A site built from helices offers a binder few free backbone groups, so recognition depends largely on fitting nonpolar side chains together while accommodating the charges around them. The site studied here, on a bacterial phage gp6-like head-tail connector protein, posed this problem with a patch of aromatic and aliphatic residues bordered by glutamates.

The target sequence was: MIVTLNEAKKYLRVDHDDDDTIIRKFIRAAETLCEGTLRKAVEPVPINKVAALFAVAYLYEHRESADMDELTRMLRYILATEREVAF

The starting binder was a nanobody (VHH) with the sequence: QVQLQESGGGLVQAGGSLRLSCTTSGFTGRILLNSWFRQAPGEEREFVGAILARSGYTDYADSVKGRFTISRDNAKNTFYLQMNSLKTEDTAVYYCARLVQDRRGRVARVWGQGTQVTVSS

Predicted complex (target, then binder):
């Protein structure tokens, strides 16, 4: 895991423990989405951490109303180092 | 419609400082994230750092951490890259990029044209 629970809680500004289980779930989901986008294991480098935290916050704010296609597209943009070619 | 413009590049001696600016016009939606990248001749574009708009969280490539700082001026839709203790290996074209979301929820990534930074020994 490239984002710890404490890092995620700091970023989300959550100072209680009531959401720990679901935040851990969002961290795992975020890393899985990043892995799919990169087509390789998610290494603990800064751009991947930025992307993972972005995804955790998106999932935390949207919960069951999350648009996974939209999130995946946003992660693709964050993780790409060059202009994307649309077909 | 969305336009990004970098400024502040130039020639500087090693050990010196520069401050790059990334400004947008014609945009009425949300800025989700601002990133800086750089590309030296013959090399792939590399990540320098980013700021997440939600809370101002920043992180940087290891090669620049401690020397470069990203900040924002929300009133001017401007993000800055403060570059201190510059080294010759920092020589590159620097690009800003933003992830933006319009009022309909559509997301896009916008790039600037780039600004040259040259660090002489």
């Amino acid at each position: 895991m490239i984002v710890t629970l404490n890092e995620a809680k700091k970023y989300l500004r959550v100072d209680h423990d009531d959401d720990d289980t679901i935040i851990r779930k969002f961290i795992r989901a975020a890393e899985t989405l990043c892995e799919g986008t990169l087509r390789k294991a998610v290494e603990p480098v800064p751009i991947n951490k930025v992307a993972a935290l972005f995804a955790v916050a998106y999932l935390y704010e949207h919960r069951e109303s999350a648009d996974m296609d939209e999130l995946t597209r946003m992660l693709r943009y964050i993780l790409a180092t060059e202009r994307e070619v649309a077909f | 419609q969305v336009q990004l413009q970098e400024s502040g590049g130039g020639l500087v001696q090693a050990g010196g400082s520069l401050r790059l600016s990334c400004t947008t016009s014609g945009f009425t939606g949300r800025i989700l994230l601002n990133s800086w990248f750089r590309q030296a001749p013959g090399e792939e574009r590399e990540f320098v750092g980013a700021i997440l708009a939600r809370s101002g969280y920043t992180d940087y490539a290891d090669s620049v951490k401690g020397r470069f700082t990203i900040s924002r001026d929300n009133a001017k839709n401007t993000f800055y890259l403060q570059m201190n203790s510059l080294k010759t290996e920092d020589t590159a074209v620097y690009y800003c990029a933003r992830l933006v979301q319009d009022r309909r929820g559509r997301v896009a990534r916008v790039w600037g044209q780039g600004t040259q930074v040259t660090v002489s020994s």

Residues are numbered sequentially along each chain, without an antibody numbering scheme. All structures and binding outcomes were predicted by computer, and none was measured.

In the starting model, binder CDR2 residues L52, R54, S55 and Y57 gathered around target Y11. Binder L32 and L33 in CDR1, with L99 and V107 in CDR3, covered target F54, M74, Y77 and I78, while framework residues F37 and F47 lay against target P46, I47 and T81. Each round applied substitutions to the best design so far, termed the parent, and was judged against it.

In round 1, the CDR1 substitution L32Y greatly reduced predicted binding. The leucine had rested against target F54, whereas the tyrosine variant could not be placed reliably on the target. A larger ring with a polar hydroxyl may have fitted this nonpolar contact poorly.

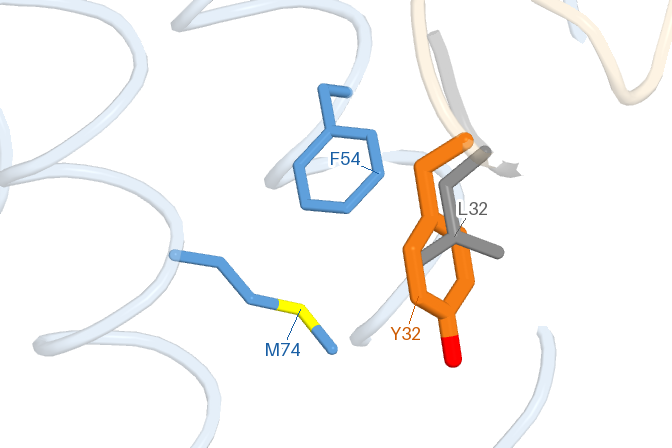
L32Y is shown near target F54 and M74, with the old side chain in gray, the new one in orange and target residues in blue. In every panel, a dashed line is a polar contact in that particular model; only those that persist from model to model count as bonds in the text.

Round 2 introduced R109Q in CDR3, and predicted binding was sharply reduced. The arginine had lain against target Y77, hydrogen-bonded to the backbone of Y77 and A80, and formed a salt bridge with E84. The variant gave no dependable structure, but the starting design may have relied on that charge pair.

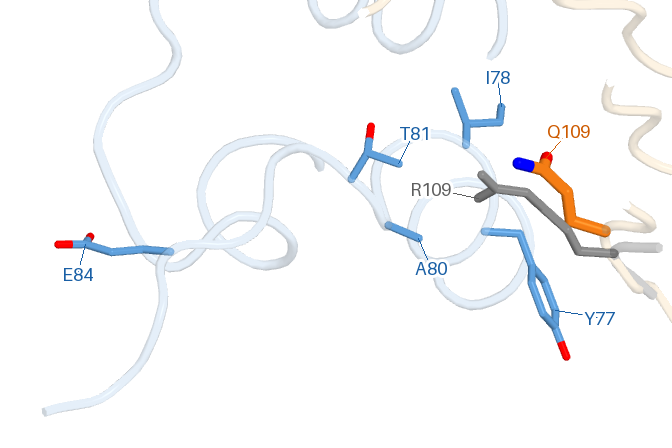
R109Q is shown with target Y77, A80 and E84.

With S55N in CDR2, round 3 improved predicted binding. Asparagine kept the serine's contact with target Y11 and added a hydrogen bond to its backbone, plausibly because the amide reached farther than the hydroxyl. Binder V107 also gained contact with target E70. This variant became the parent.

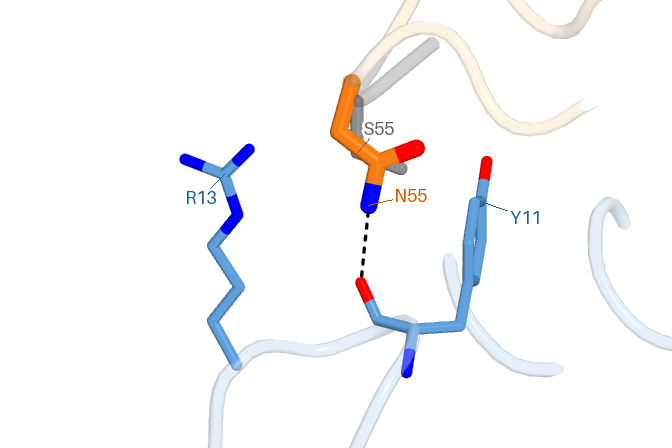
S55N is shown beside target Y11 and R13.

Round 4 repeated R109Q on the new parent, where predicted binding was essentially unchanged. Glutamine preserved the packing and backbone hydrogen bond at target Y77, although the bond to A80 was lost and binder W111 parted from target E82 and R83. In this parent the arginine already lacked its salt bridge to target E84, which may explain the contrast with round 2. The substitution was not kept.

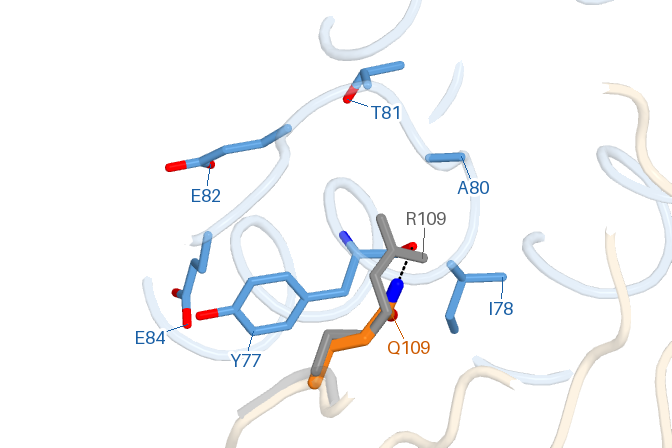
R109Q is shown among target Y77, A80, E82 and E84.

The CDR1 substitution N34D reduced predicted binding in round 5. Neither residue made steady contact with the target, so the added charge presumably acted indirectly. Binder L99 lost target F54 and M74, and binder V107 lost E70. A new contact from binder L32 to target M74 and a hydrogen bond from binder Q101 to target E70 evidently did not compensate.

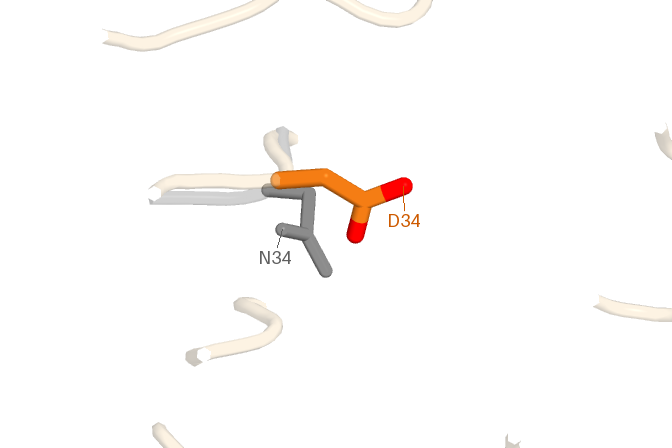
N34D is shown with no target residue near enough to be drawn.

In round 6, N55W strongly reduced predicted binding. Tryptophan lay against target Y11 and R13 but lacked the asparagine's backbone hydrogen bond. Neighbouring binder R54 also lost its own bond to the Y11 backbone and its contact with target L12, suggesting that the indole disturbed this part of CDR2.

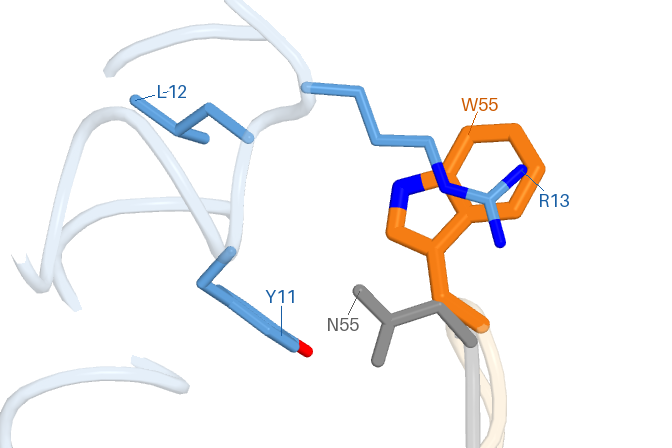
N55W is shown with target Y11, L12 and R13.

Round 7 combined L52I/R54I/V107I across CDR2 and CDR3, and predicted binding was greatly reduced. In the parent, L52 contacted target Y11, V50 and F54, R54 paired with target E61, and V107 touched target E70, M74 and Y77. No reliable complex emerged. Loss of the arginine was a plausible cause, although the three effects could not be separated.

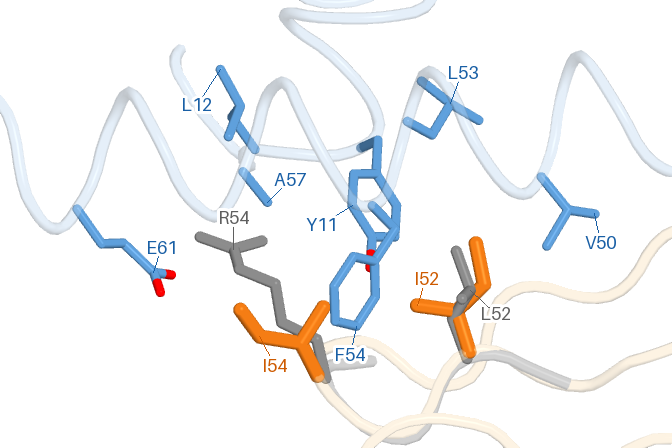
R54I and L52I are overlaid on the parent's pose near target Y11, V50, F54 and E61.

N55V, in round 8, left predicted binding much reduced. Valine touched target Y11 and R13, but its side chain could not hydrogen-bond to the Y11 backbone, and binder V107 lost contact with target E70. In this parent, the added nonpolar contact apparently did not replace the amide's bond.

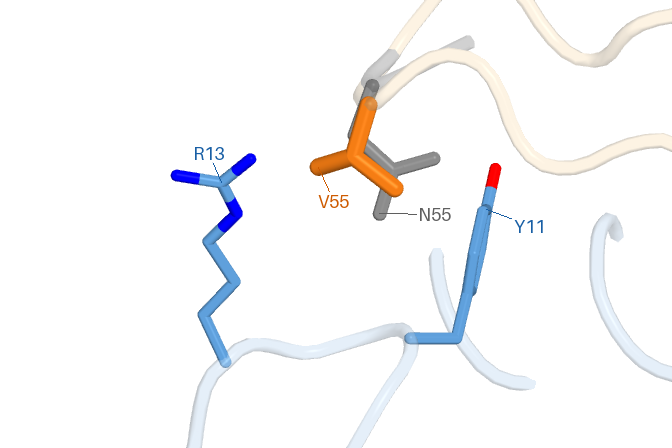
N55V is shown next to target Y11 and R13.

After R109Y in round 9, predicted binding was about the same, and the parent was retained. Tyrosine still lay against target Y77 but made neither of the arginine's backbone hydrogen bonds. Contacts from binder V107 to target E70 and from binder W111 to target E82 and R83 also disappeared, implying that these peripheral interactions mattered little here.

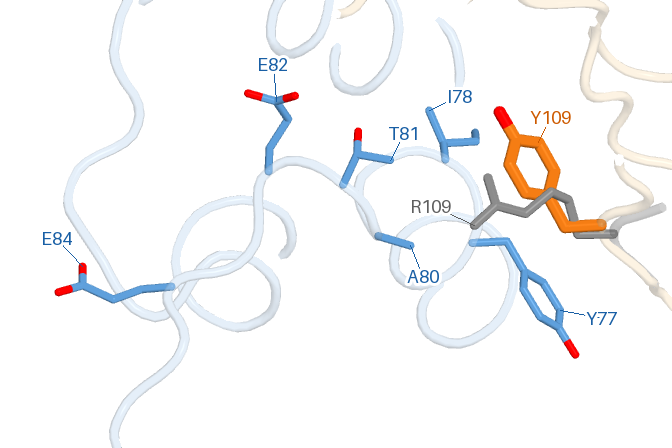
R109Y is shown with target Y77, A80 and E82.

Round 10 tested V107W in CDR3, which severely reduced predicted binding. Valine had contacted target E70, M74 and Y77, whereas tryptophan kept only E70 and M74. The indole was probably too bulky to settle against the helix as the compact valine had.

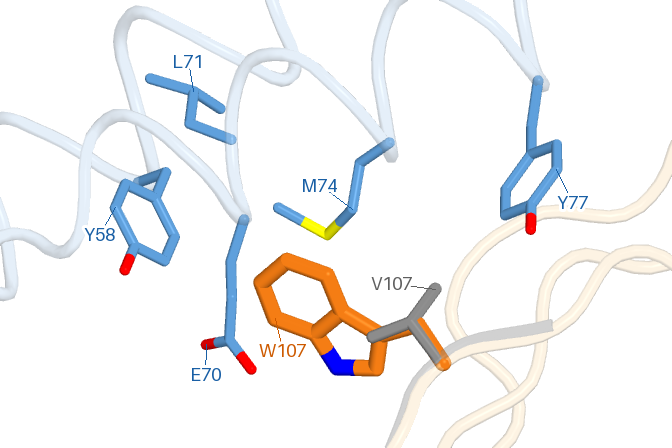
V107W is shown near target E70, M74 and Y77.

The CDR2 substitution R54A greatly reduced predicted binding in round 11. Arginine had packed against target Y11, L12 and A57, hydrogen-bonded to the Y11 backbone and formed a salt bridge with E61. Alanine only grazed Y11. The long, positively charged side chain seemed well suited to a spot where nonpolar surface adjoined an acid.

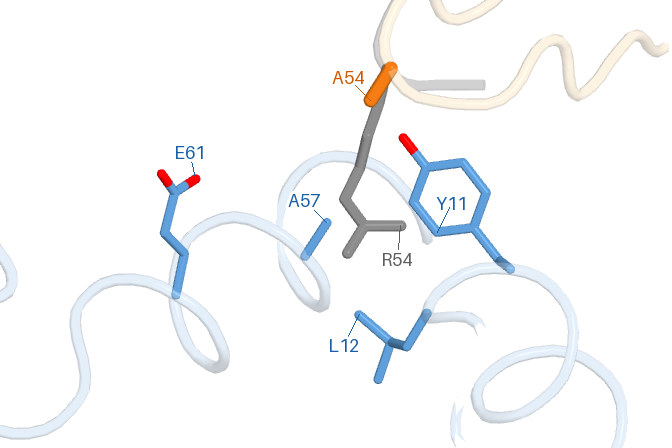
R54A is shown with target Y11, L12, A57 and E61.

In round 12, R54E also reduced predicted binding by a wide margin. The variant had no well-defined placement on the target. Besides removing the arginine's interactions, the charge reversal would be expected to bring a carboxylate near target E61 and cause repulsion.

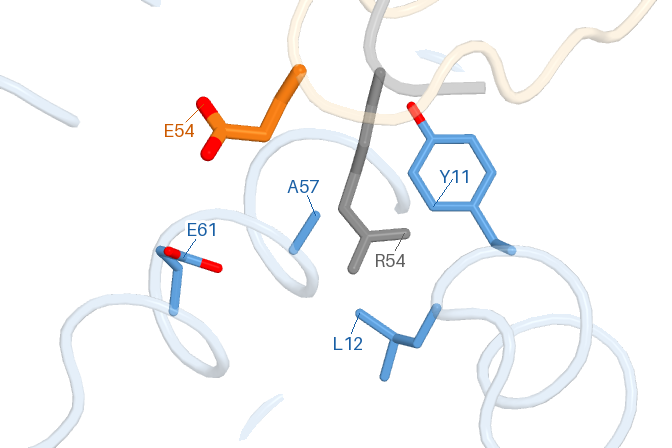
R54E is shown beside target Y11, L12, A57 and E61.

Round 13 made L52I alone, and predicted binding was reduced. Isoleucine contacted target Y11, V50 and F54 just as leucine had, but binder R54 lost its packing against target Y11 and L12, and binder V107 lost E70. A hydrogen bond appeared between binder Q101 and target E70. Branching closer to the backbone may have shifted CDR2 unfavorably in this parent.

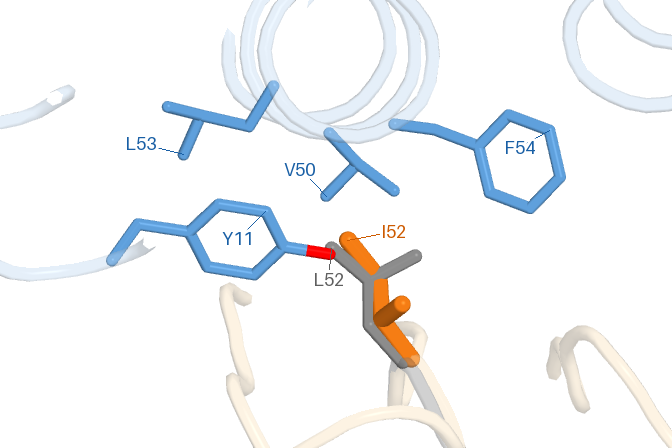
L52I is shown with target Y11, V50, L53 and F54.

For Y57M/L99A/R109W in round 14, predicted binding was heavily reduced. Binder Y57 had covered target Y11 and L53, L99 had reached target F54, M74, Y77 and I78, and R109 had engaged target Y77. Shortening the central leucine could have left a cavity, but without a trustworthy structure no single substitution could be blamed.

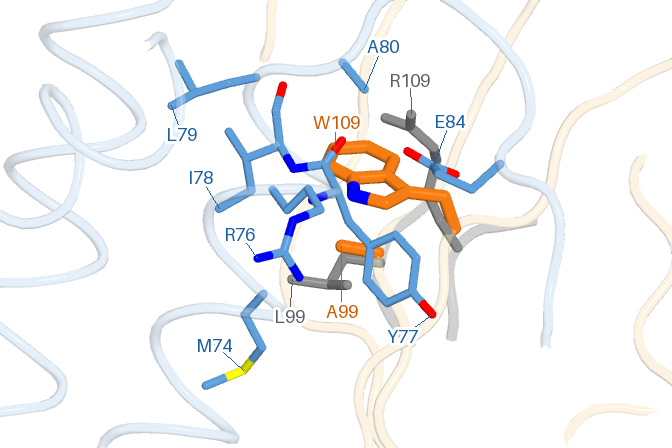
R109W and L99A are superimposed on the parent's pose near target M74, Y77, I78 and A80.

Round 15 brought together L52R/D59S/L99G and greatly reduced predicted binding. Both leucines had contacted target F54 and its nonpolar neighbours, while binder D59 in CDR2 had rested on target P46. The variant's placement was uncertain. A charge within the hydrophobic patch and the missing side chain at binder position 99 were both possible causes.

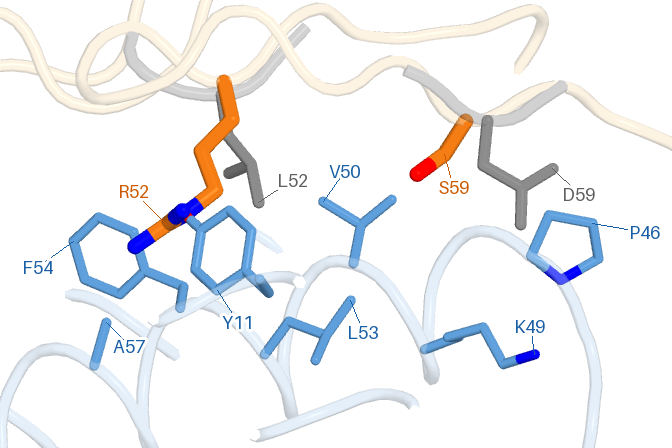
L52R and D59S are laid onto the parent's pose with target Y11, P46, V50 and F54.

In round 16, L52Y/Y57W/R109L left predicted binding sharply reduced. The CDR2 substitutions enlarged two side chains that had shared target Y11, and leucine could not reproduce the hydrogen bonds from binder R109 to the target backbone. Crowding around Y11 was conceivable, but no credible complex was available to show it.

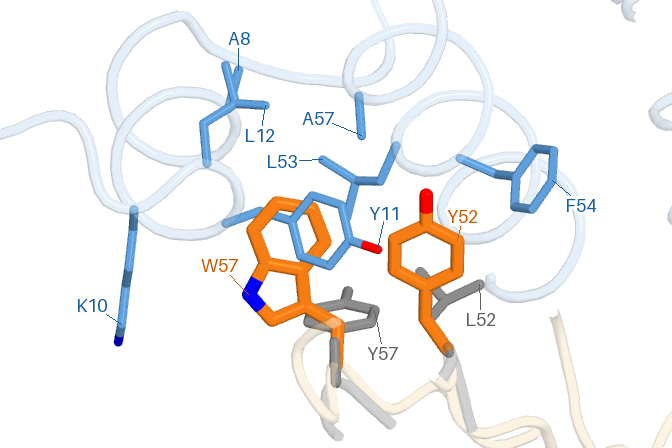
Y57W and L52Y are overlaid on the parent's pose beside target Y11, L53 and F54.

The CDR3 substitution Q101K improved predicted binding in round 17. Glutamine had made only glancing contact with target E70, whereas lysine formed a salt bridge with it. The longer, cationic side chain appeared to engage this acid without disturbing the other contacts. The variant, carrying S55N/Q101K, became the parent.

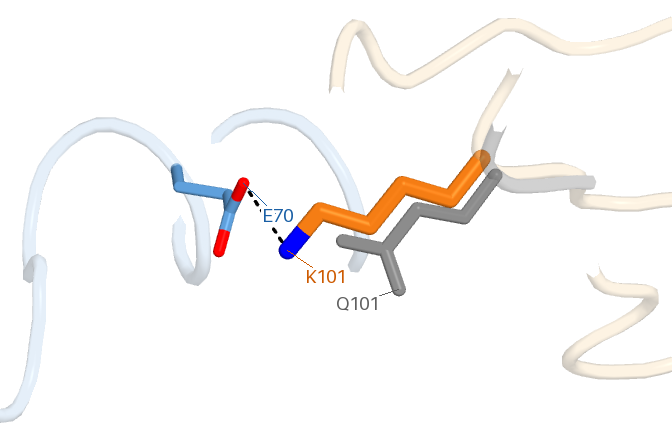
Q101K is shown with target E70.

Round 18 applied L52I/N55I/R109Q, and predicted binding was improved, so all three substitutions were kept. Binder I52 exchanged target Y11 for L53 while retaining V50 and F54. Binder I55 gave up the backbone hydrogen bond but packed against target Y11 and A57, and Q109 maintained the packing and hydrogen bond at target Y77. Elsewhere, binder R54 left target Y11 and L12 but stayed paired with E61, which gained a salt bridge from binder R30. Binder L32 and Y57 added contacts with target M74 and V50, respectively.

Earlier, L52I alone had reduced predicted binding, as had other nonpolar residues at position 55, and R109Q had never helped. The two isoleucines may together have allowed CDR2 to sit differently, but N55I was never tested alone and the parent now contained K101, so the gain could be assigned only to the combination.

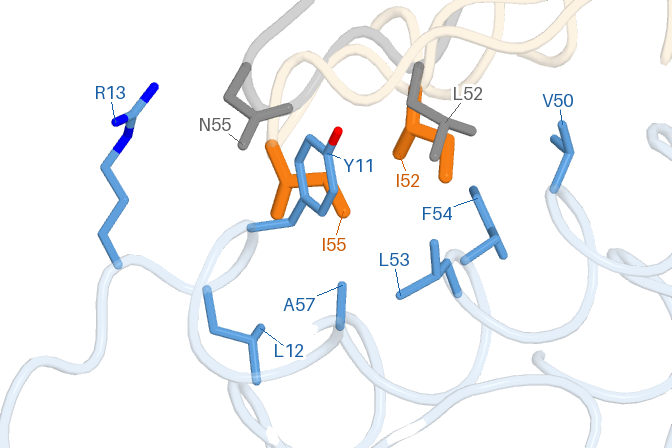
L52I and N55I are shown with target Y11, V50, L53, F54 and A57.

This variant was the best design overall. It differed from the start by L52I/S55I/Q101K/R109Q, had a confidently modelled interface, and showed greatly improved predicted binding relative to the starting nanobody.

Its sequence was: QVQLQESGGGLVQAGGSLRLSCTTSGFTGRILLNSWFRQAPGEEREFVGAIIARIGYTDYADSVKGRFTISRDNAKNTFYLQMNSLKTEDTAVYYCARLVKDRRGRVAQVWGQGTQVTVSS

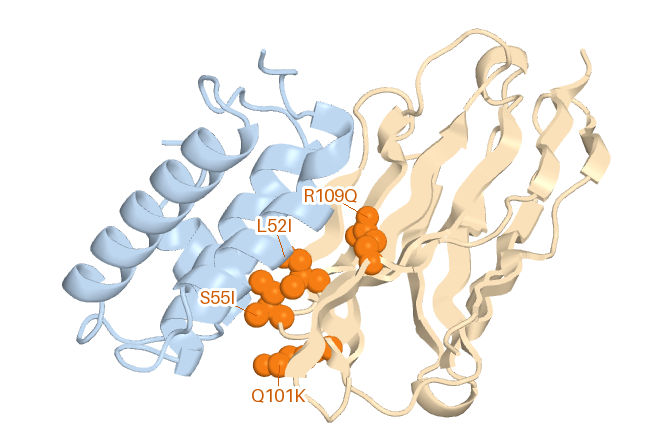
The whole final complex is shown with the target in pale blue, the binder in pale orange and the side chains that differ from the start as orange spheres.

Taken together, the predictions favored a closely fitted nonpolar centre with positive charges at its edge. Aliphatic side chains of moderate size at binder positions 32, 33, 52, 99 and 107 covered target V50, L53, F54, M74, Y77 and I78, supported by binder Y57 and the framework phenylalanines. Arginine at binder position 54 suited target E61, which binder R30 also reached, and lysine at 101 suited target E70. Position 55 was best served by asparagine bonding to the target Y11 backbone or, in the final combination, by isoleucine packing against Y11 and A57. Position 109 accepted arginine, glutamine or tyrosine against target Y77 once S55N was present.

The predictions disfavored large aromatic residues at binder positions 32, 55 and 107, shortening or reversing the charge of R54, and aspartate at 34. Truncating L99 also appeared unfavorable, although it was examined only in combinations. Preferences at positions 52, 55 and 109 seemed to depend on the surrounding sequence, so a substitution that reduced predicted binding in one parent could still belong to an improved combination in another.